# Fitting a nanobody to the MsrB domain of Helicobacter pylori

How can one binder satisfy exposed aromatic rings, charges of both signs and loop backbone that offers hydrogen bonds? That is the problem posed by this site on the MsrB domain of Helicobacter pylori peptide methionine sulfoxide reductase MsrA/MsrB.

Target: DEVLKKKLTKLQYEVTQNKHTEKPFENEYYNKEEEGIYVDITTGEPLFSSADKYDSGCGWPSFSKPINKDVVKYEDDESLNRKRIEVLSRIGKAHLGHVFNDGPKELGGLRYCINSAALRFIPL

Starting nanobody: QLQLVESGGGLVQAGGSLRLSCTASGSIGHAGWFRQGPGKEREFVAYIDGSDGDIYYADSVKGRFTISRDNAKNTLYLQMNSLKSEDTAVYYCAATGLRNVRNLVWGKGTRVTVSS

Co-folded model of the target and the binder:
């Protein structure tokens, strides 16, 4: 925890450790189109590929699936009388965001809505 | 295809209020207001996440602007209070449909001019 506070910006720490959601359309990767991978900012574990990233119009980076299914974990989130599914990184247990079932059907129907502050982009 | 038409823009004195409306041709999923001031890039103003109902504002308008919607009328609103000269811009409504969520669809914009 003290190592993470020293390593991470305040925003990165609040998002990954305290489940803060960053602002839509004012985050680093929501409109990024460069090829590469997105790793867990806390551990460097690869989580998402640019090949699975798409423009959802929702203000945060959106992916149709993780880079493989084992790198993320899921928890029910019923805060504010709403039922959402939280997505966490497997190794770092960092809060990443949520997954929804309103995504494009041809991509599998899922939309992984992920905070940029939980990720670091590594170009090809 | 979803179509969006903004209305309610105009000339208003600083400190005044204005209410923008955006009428959609169908049901709205995610939706928001954006603006483009003279010589500036388009920027986010206010947004409703259609999947969970959470509402977000740009820091420059928080506390002064209120986004709301009326799903029965397929209409999105922006109440703008305590207007400042820097709020002068063309305001755009943008939204997705309910399913197969992709790309925002944009209205043509409504001009707001705040005079001192």
């Amino acid at each position: 925890d003290e190592v993470l506070k020293k390593k991470l910006t305040k925003l990165q720490y609040e998002v990954t450790q305290n489940k803060h959601t960053e602002k839509p359309f004012e985050n680093e990767y929501y409109n990024k189109e460069e090829e590469g991978i997105y790793v867990d900012i806390t551990t460097g574990e690869p989580l998402f590929s640019s090949a699975d990233k798409y423009d959802s119009g929702c203000g945060w980076p959106s992916f149709s699936k993780p880079i493989n299914k084992d790198v993320v974990k899921y928890e029910d989130d019923e805060s504010l009388n709403r039922k959402r599914i939280e997505v966490l990184s497997r190794i770092g247990k960092a809060h990443l965001g949520h997954v929804f079932n309103d995504g494009p059907k041809e991509l599998g129907g899922l939309r992984y809505c992920i905070n940029s502050a939980a990720l670091r982009f590594i170009p090809l | 295809q979803l179509q969006l038409v903004e209305s309610g823009g105009g000339l208003v004195q600083a400190g005044g209020s204005l209410r923008l409306s955006c009428t959609a041709s169908g049901s709205i999923g995610h939706a928001g207001w954006f603006r483009q001031g003279p010589g500036k890039e388009r920027e986010f103003v206010a947004y409703i996440d259609g999947s969970d109902g959470d509402i977000y504002y740009a820091d420059s308008v928080k506390g002064r602007f209120t986004i709301s919607r009326d799903n029965a009328k397929n209409t999105l609103y922006l109440q703008m209070n305590s207007l400042k000269s820097e709020d002068t811009a063309v305001y755009y409504c943008a939204a997705t449909g309910l399913r197969n969520v992709r790309n925002l669809v944009w209205g043509k914009g409504t001009r707001v001019t705040v005079s001192s």

All structures and changes in binding described here are computed, and none has been checked by experiment. Numbering runs sequentially along each chain, not by an antibody scheme. Mutations are always in the binder, and each mutant is built from and compared with the best design so far.

## 1. D49I/R102T/N103Y/L104H

Binder Asp49 grazes target Trp60, Arg102 pairs with target Glu106, Asn103 hydrogen-bonds to target Asp55, and Leu104 rests on target Phe25 and Gly57. What happens when all four change?

Prediction: The modelled interaction gets much weaker. No reliable pose emerges, so the loss cannot be traced to a particular contact.

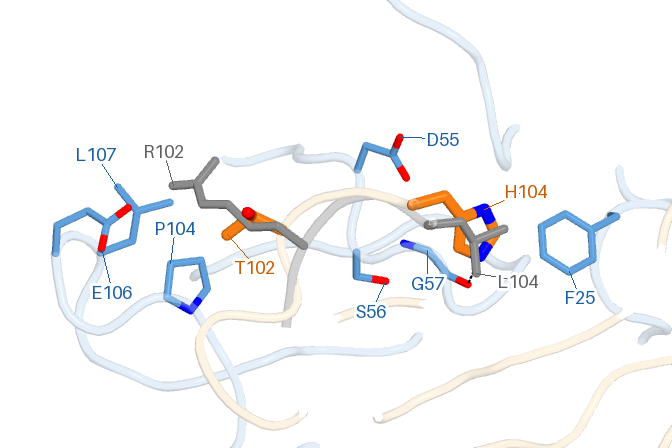
R102T and L104H near target Phe25, Gly57, Pro104 and Glu106, with old side chains gray, new ones orange and target residues blue. In every panel, a dashed line is a polar contact in that particular model; only those that persist from model to model count as bonds in the text.

## 2. V101I

Binder Val101 touches target Ser56 and Asp102, sharing a backbone hydrogen bond with the latter. Does one more carbon matter?

Prediction: Modelled binding is about the same, and valine stays. Isoleucine preserves the backbone bond, which may explain the tolerance, although binder Tyr47 loses contact with target Cys58.

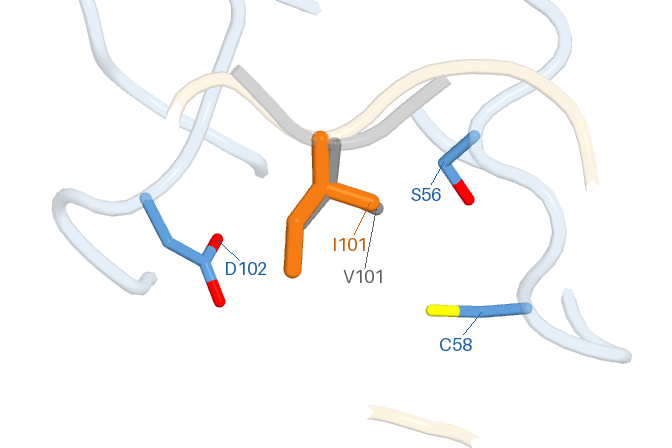
V101I beside target Ser56, Cys58 and Asp102.

## 3. D52R/N100Y/V101F/L104A

Binder Asp52 forms a salt bridge with target Arg84, Asn100 and Val101 bond to the backbone of target Asp102, and Leu104 meets target Phe25. How does this mutant fare?

Prediction: It is expected to be a much weaker binder and cannot be placed with confidence. Arginine facing target arginines could cause repulsion, but no mutation is isolated.

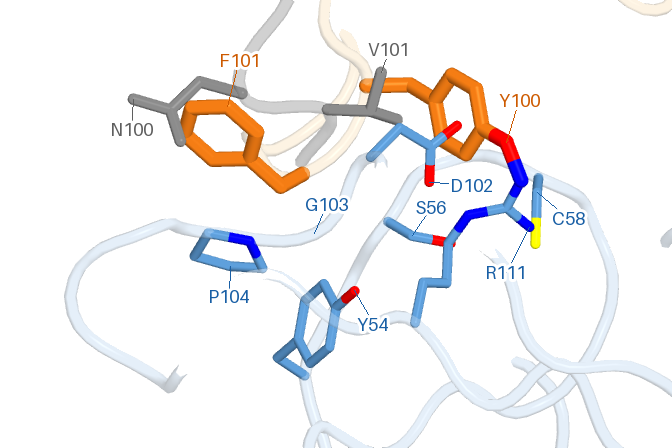
N100Y and V101F near target Ser56, Asp102 and Pro104, with the old binder overlaid on the new pose.

## 4. D54W/N100W/V101K/N103S

Binder Asp54 pairs with target Arg82, while Asn100, Val101 and Asn103 make backbone bonds to target Asp102 or Asp55. What does replacing them do?

Prediction: The modelled interaction gets weaker. Binder Trp54 reaches target Thr21, Trp60, Leu80 and Arg82, and Trp100 meets target Pro104 and Glu106. The added packing apparently cannot repay the lost salt bridge and backbone pairing.

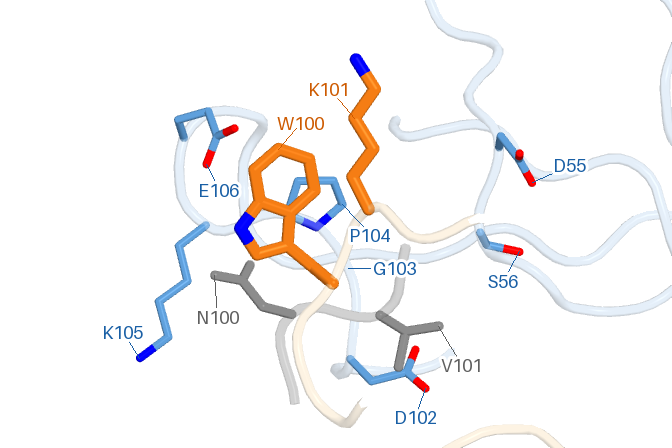
N100W and V101K near target Asp55, Asp102, Pro104 and Glu106.

## 5. S51A/D52S/R99G/V101A

Binder Ser51 touches target Phe100, and Asp52 engages target Arg82 and Arg84. Binder Arg99 only brushes target Asp102, to which Val101 bonds. What if all four shrink?

Prediction: The modelled interaction gets much stronger, making this the best design so far. Binder Ala51 and Ser52 both lie against target Phe100, while Gly99 and Ala101 touch little. Binder Asp49 gains a salt bridge with target Arg111, and His30 switches its hydrogen bond from that arginine to target Asp102. Smaller side chains may let their neighbours settle, though the credit belongs to the set.

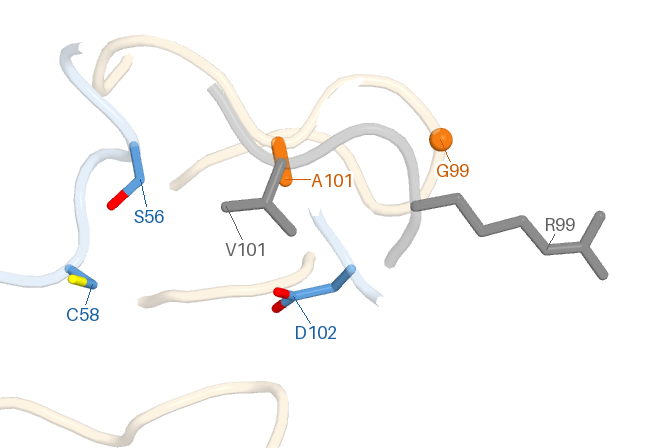
V101A and R99G near target Ser56, Cys58 and Asp102.

## 6. H30D/Y47M/A101Y/R102L

Binder His30 bonds to target Asp102, which Ala101 grazes. Binder Tyr47 lies against target Pro24, Phe25, Cys58 and Trp60, and Arg102 pairs with target Glu106. Will these replacements help or hurt?

Prediction: They are expected to hurt greatly, and no dependable pose remains. Removing a well-packed ring and bringing two carboxylates together are plausible causes.

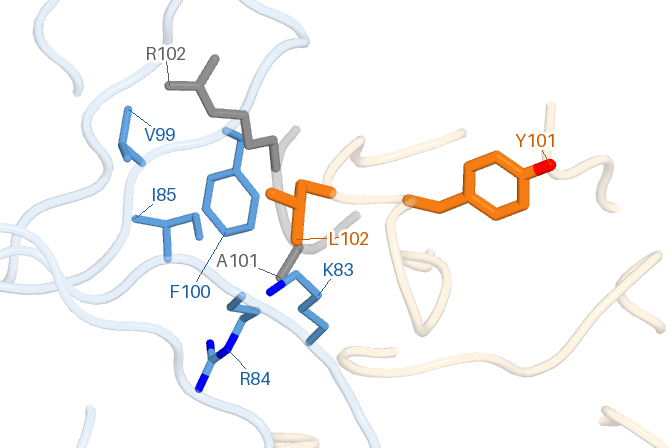
R102L and A101Y near target Arg84, Ile85 and Phe100, with the old binder overlaid on the new pose.

## 7. D54W

Binder Asp54 now forms a salt bridge with target Arg84. What does tryptophan do on its own?

Prediction: This mutant is expected to be a weaker binder. The ring contacts target Leu80, but the salt bridge disappears, suggesting that this arginine-rich patch prefers a negative charge to bulk.

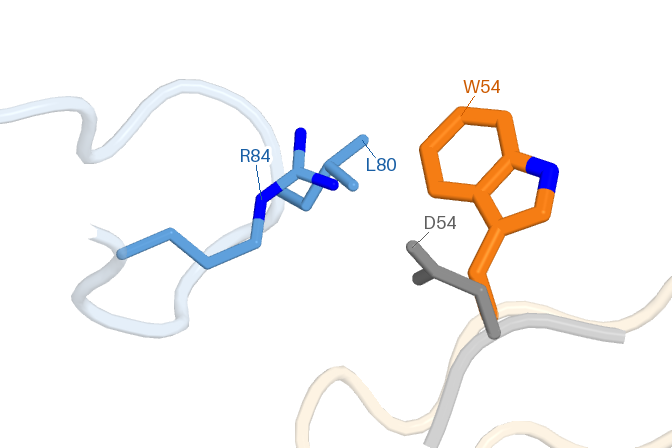
D54W beside target Leu80 and Arg84.

## 8. H30N/A51S/S52G/A101F

Binder His30 contacts target Cys58 and Asp102, Ala51 and Ser52 meet target Phe100, and Ala101 skims target Tyr54, Ser56 and Asp102. How does the interface respond?

Prediction: The modelled interaction gets far weaker, leaving no trustworthy pose. Phenylalanine may be too large for position 101, though there are no contacts to confirm this.

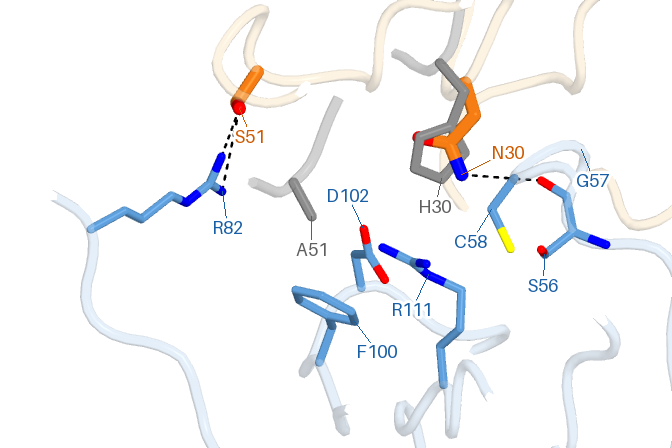
H30N and A51S near target Cys58, Phe100, Asp102 and Arg111.

## 9. H30N/D49E/G99R/L104M

Binder His30 bonds to target Asp102, Asp49 pairs with target Arg111, Gly99 has no steady partner, and Leu104 touches target Phe25 and Gly57. What follows from this combination?

Prediction: It is expected to hurt badly. Yet binder Glu49 keeps the salt bridge, Asn30 bonds to the backbone of target Ser56, and Met104 still meets target Gly57. Binder Asn103 loses a hydrogen bond to target Asp55, but the contacts do not explain so large a drop.

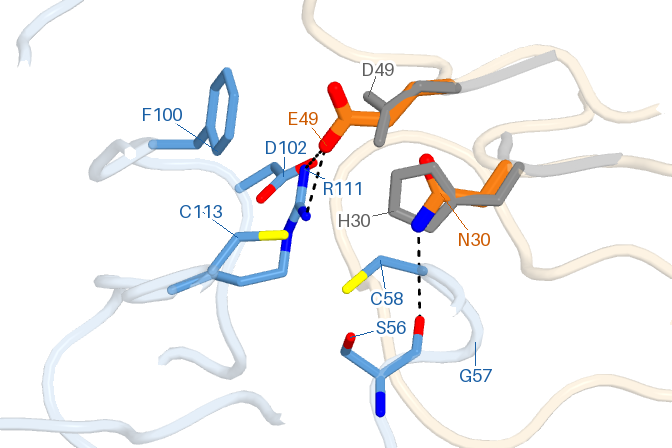
H30N and D49E near target Ser56, Phe100, Asp102 and Arg111.

## 10. Y47L/D54W/A101T/N103H

Binder Tyr47 sits against target Phe25 and Trp60, Asp54 pairs with target Arg84, Ala101 makes only light contact, and Asn103 bonds to target Asp55. Which way does this mutant go?

Prediction: It is expected to be a much weaker binder. Binder Thr101 gains hydrogen bonds to target Asp102, but Leu47 hardly reaches the target and Trp54 forms no salt bridge. Those losses probably dominate.

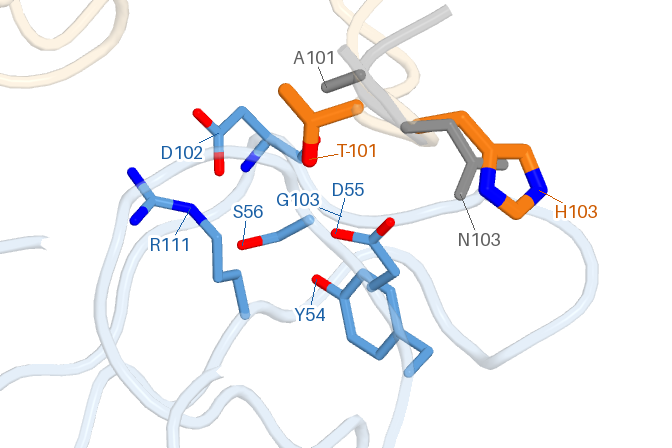
A101T and N103H near target Asp55, Ser56 and Asp102.

## 11. H30N/L98K/R102V/L104M

Binder His30 contacts target Cys58 and Asp102, Leu98 has no steady partner, Arg102 pairs with target Glu106, and Leu104 touches target Phe25 and Gly57. What is the net effect of changing them?

Prediction: The modelled interaction gets slightly stronger, and all four mutations are carried forward. Binder Asn30 bonds to the backbone of target Ser56 and Val102 meets target Tyr54, perhaps offsetting the lost salt bridge. Binder Met104 retains target Gly57, while Lys98 stays free. Since mutant 9 also had H30N/L104M, its loss more likely involves D49E or G99R.

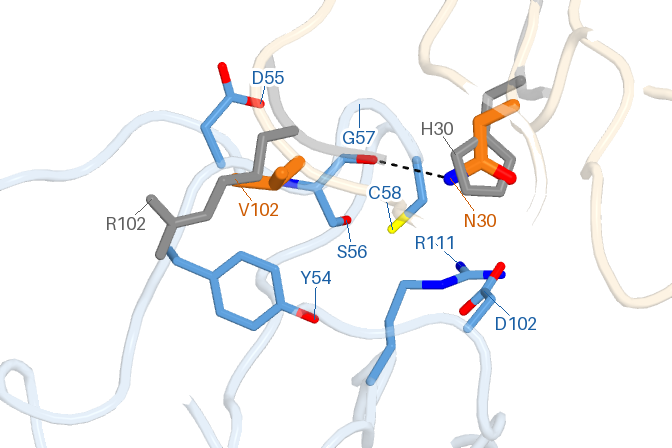
H30N and R102V near target Tyr54, Ser56, Cys58 and Asp102.

## 12. G99N

Binder Gly99 now brushes target Asp102 and Gly103. What does adding an amide side chain do?

Prediction: It is expected to help slightly and is kept. Binder Asn99 makes the same faint contacts, while Asn30 gains contact with target Gly57. Any benefit may be indirect, through loop shape.

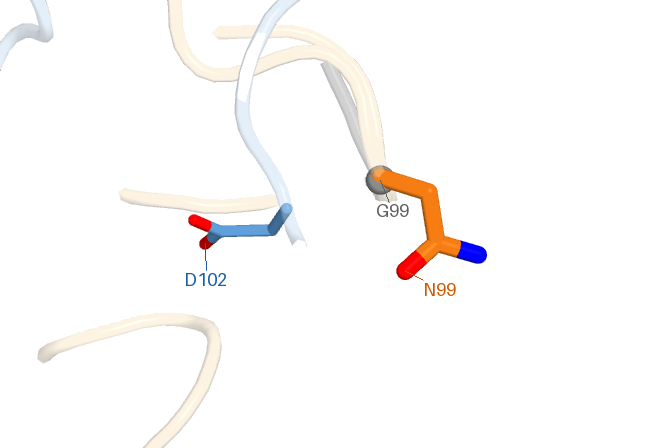
G99N beside target Asp102.

## 13. N30H/A51S/S52D/V102R

Binder Asn30 lies along target Ser56 to Cys58, Ala51 and Ser52 meet target Phe100, and Val102 touches target Tyr54 and Pro104. What if the starting residues return?

Prediction: The modelled interaction gets weaker. Salt bridges to target Arg84 and Glu106 return, but binder Asp49 loses target Arg111, and Asn100 loses its backbone bond to target Asp102. Where a polar contact sits may matter more than adding others.

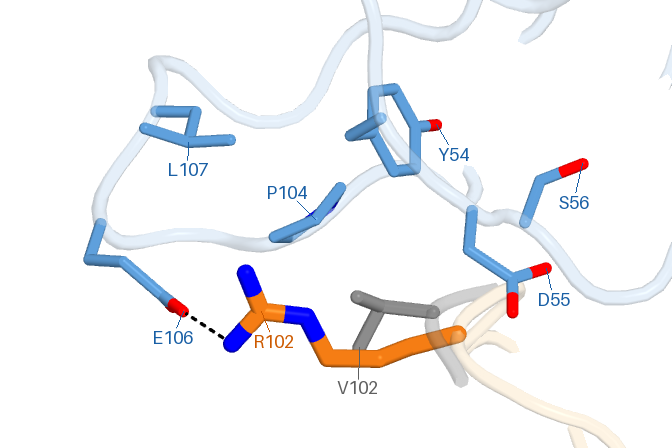
V102R near target Tyr54, Ser56, Pro104 and Glu106.

## 14. D49E/N99R/N100R/M104L

Binder Asp49 pairs with target Arg111, and Met104 touches target Gly57. Binder Asn99 grazes target Asp102, whose backbone bonds to Asn100. How do these four mutations fare?

Prediction: They are expected to hurt greatly. Binder Glu49 keeps the bridge but approaches the negative charge of target Asp102, and Arg100 lacks the backbone bond. Both could contribute. As in mutant 9, Glu49 arrives with Arg99, so their effects cannot be separated.

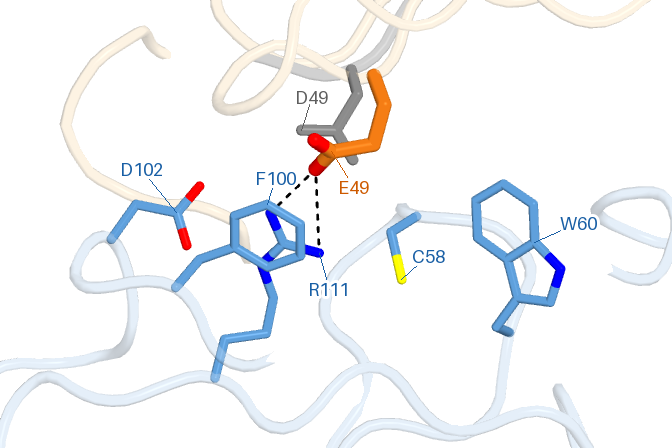
D49E near target Phe100, Asp102 and Arg111.

## 15. N30Y/Y47T/S52Y/Y56Q

Binder Asn30 bonds to target Ser56, Ser52 touches target Arg84 and Phe100, and Tyr47 and Tyr56 both meet target Trp60. What happens when the tyrosines are redistributed?

Prediction: This is expected to be a far weaker binder, with no convincing pose. The mutations probably remove rings from places that suit them and add bulk where room is scarce.

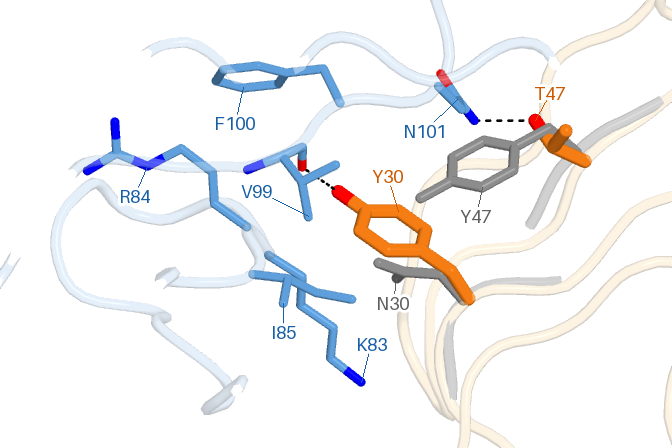
N30Y and Y47T near target Arg84, Ile85 and Phe100, with the old binder overlaid on the new pose.

## 16. A101Y

Binder Ala101 now nestles against target Asp102 and bonds to its backbone. What does tyrosine alone do here?

Prediction: The modelled interaction gets weaker. Binder Tyr101 finds no steady partner, and Asn100 also loses its backbone bond to target Asp102. The ring probably displaces the loop.

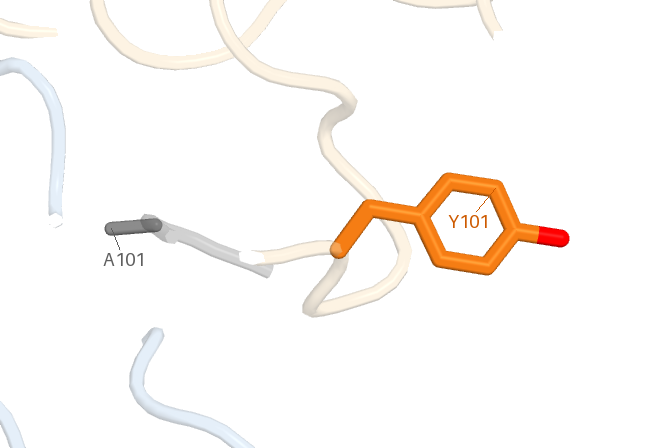
A101Y, with the old binder overlaid on the new pose.

## 17. A101R

Binder Ala101 faces the acidic target residue Asp102. How does a positive side chain fare?

Prediction: It is expected to hurt. Arginine makes the salt bridge but comes close to target Arg111, and binder positions 100 and 101 lose their backbone bonds. Bulk and repulsion seem to outweigh the new attraction.

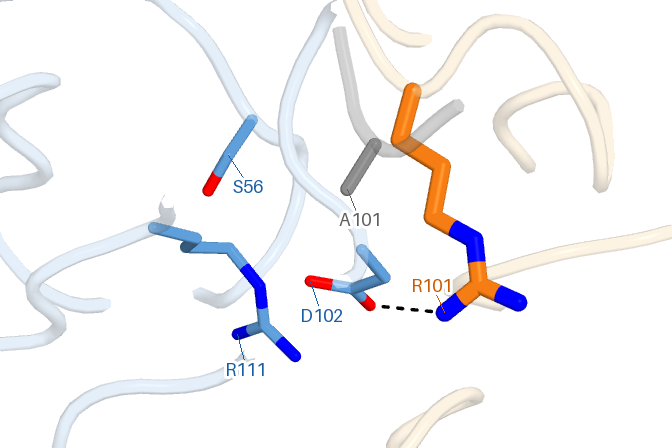
A101R beside target Ser56, Asp102 and Arg111.

## What this target wants

The best design overall is mutant 12, which carries H30N/S51A/D52S/L98K/R99N/V101A/R102V/L104M. Its interface is modelled with confidence, and it is expected to be a much stronger binder than the start.

Final nanobody: QLQLVESGGGLVQAGGSLRLSCTASGSIGNAGWFRQGPGKEREFVAYIDGASGDIYYADSVKGRFTISRDNAKNTLYLQMNSLKSEDTAVYYCAATGKNNAVNMVWGKGTRVTVSS

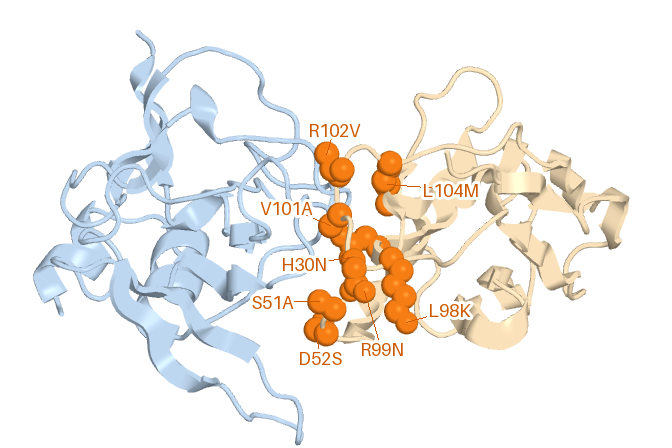
The whole final complex, with the target pale blue, the binder pale orange and side chains that differ from the start as orange spheres.

The predictions favor keeping an aromatic face, binder Phe34, Phe44, Tyr47 and Tyr56, over the patch formed by target Pro24, Phe25 and Trp60. Around it, binder aspartates answer positive charges: Asp49 meets target Arg111, Asp54 meets target Arg82 and Arg84, and Asp59 meets target Lys23. Binder positions 34, 44 and 59 were never varied, so their case rests on contacts alone.

They also favor small residues at binder positions 51 and 52 beside target Phe100, and a compact residue at 101 that lets the loop backbone pair with target Asp102. Binder Asn100 and Asn103 supply further backbone bonds, while Asn30, Val102 and Met104 fit along target Tyr54 to Cys58, though these three helped only slightly and within a set.

The predictions argue against tyrosine or arginine at binder position 101 and tryptophan at 54, each tested alone. Less directly, they discourage replacing binder Tyr47 or combining Glu49 with Arg99. At this site, added bulk or a new salt bridge is generally not expected to repay the loss of backbone pairing or a well-placed aspartate.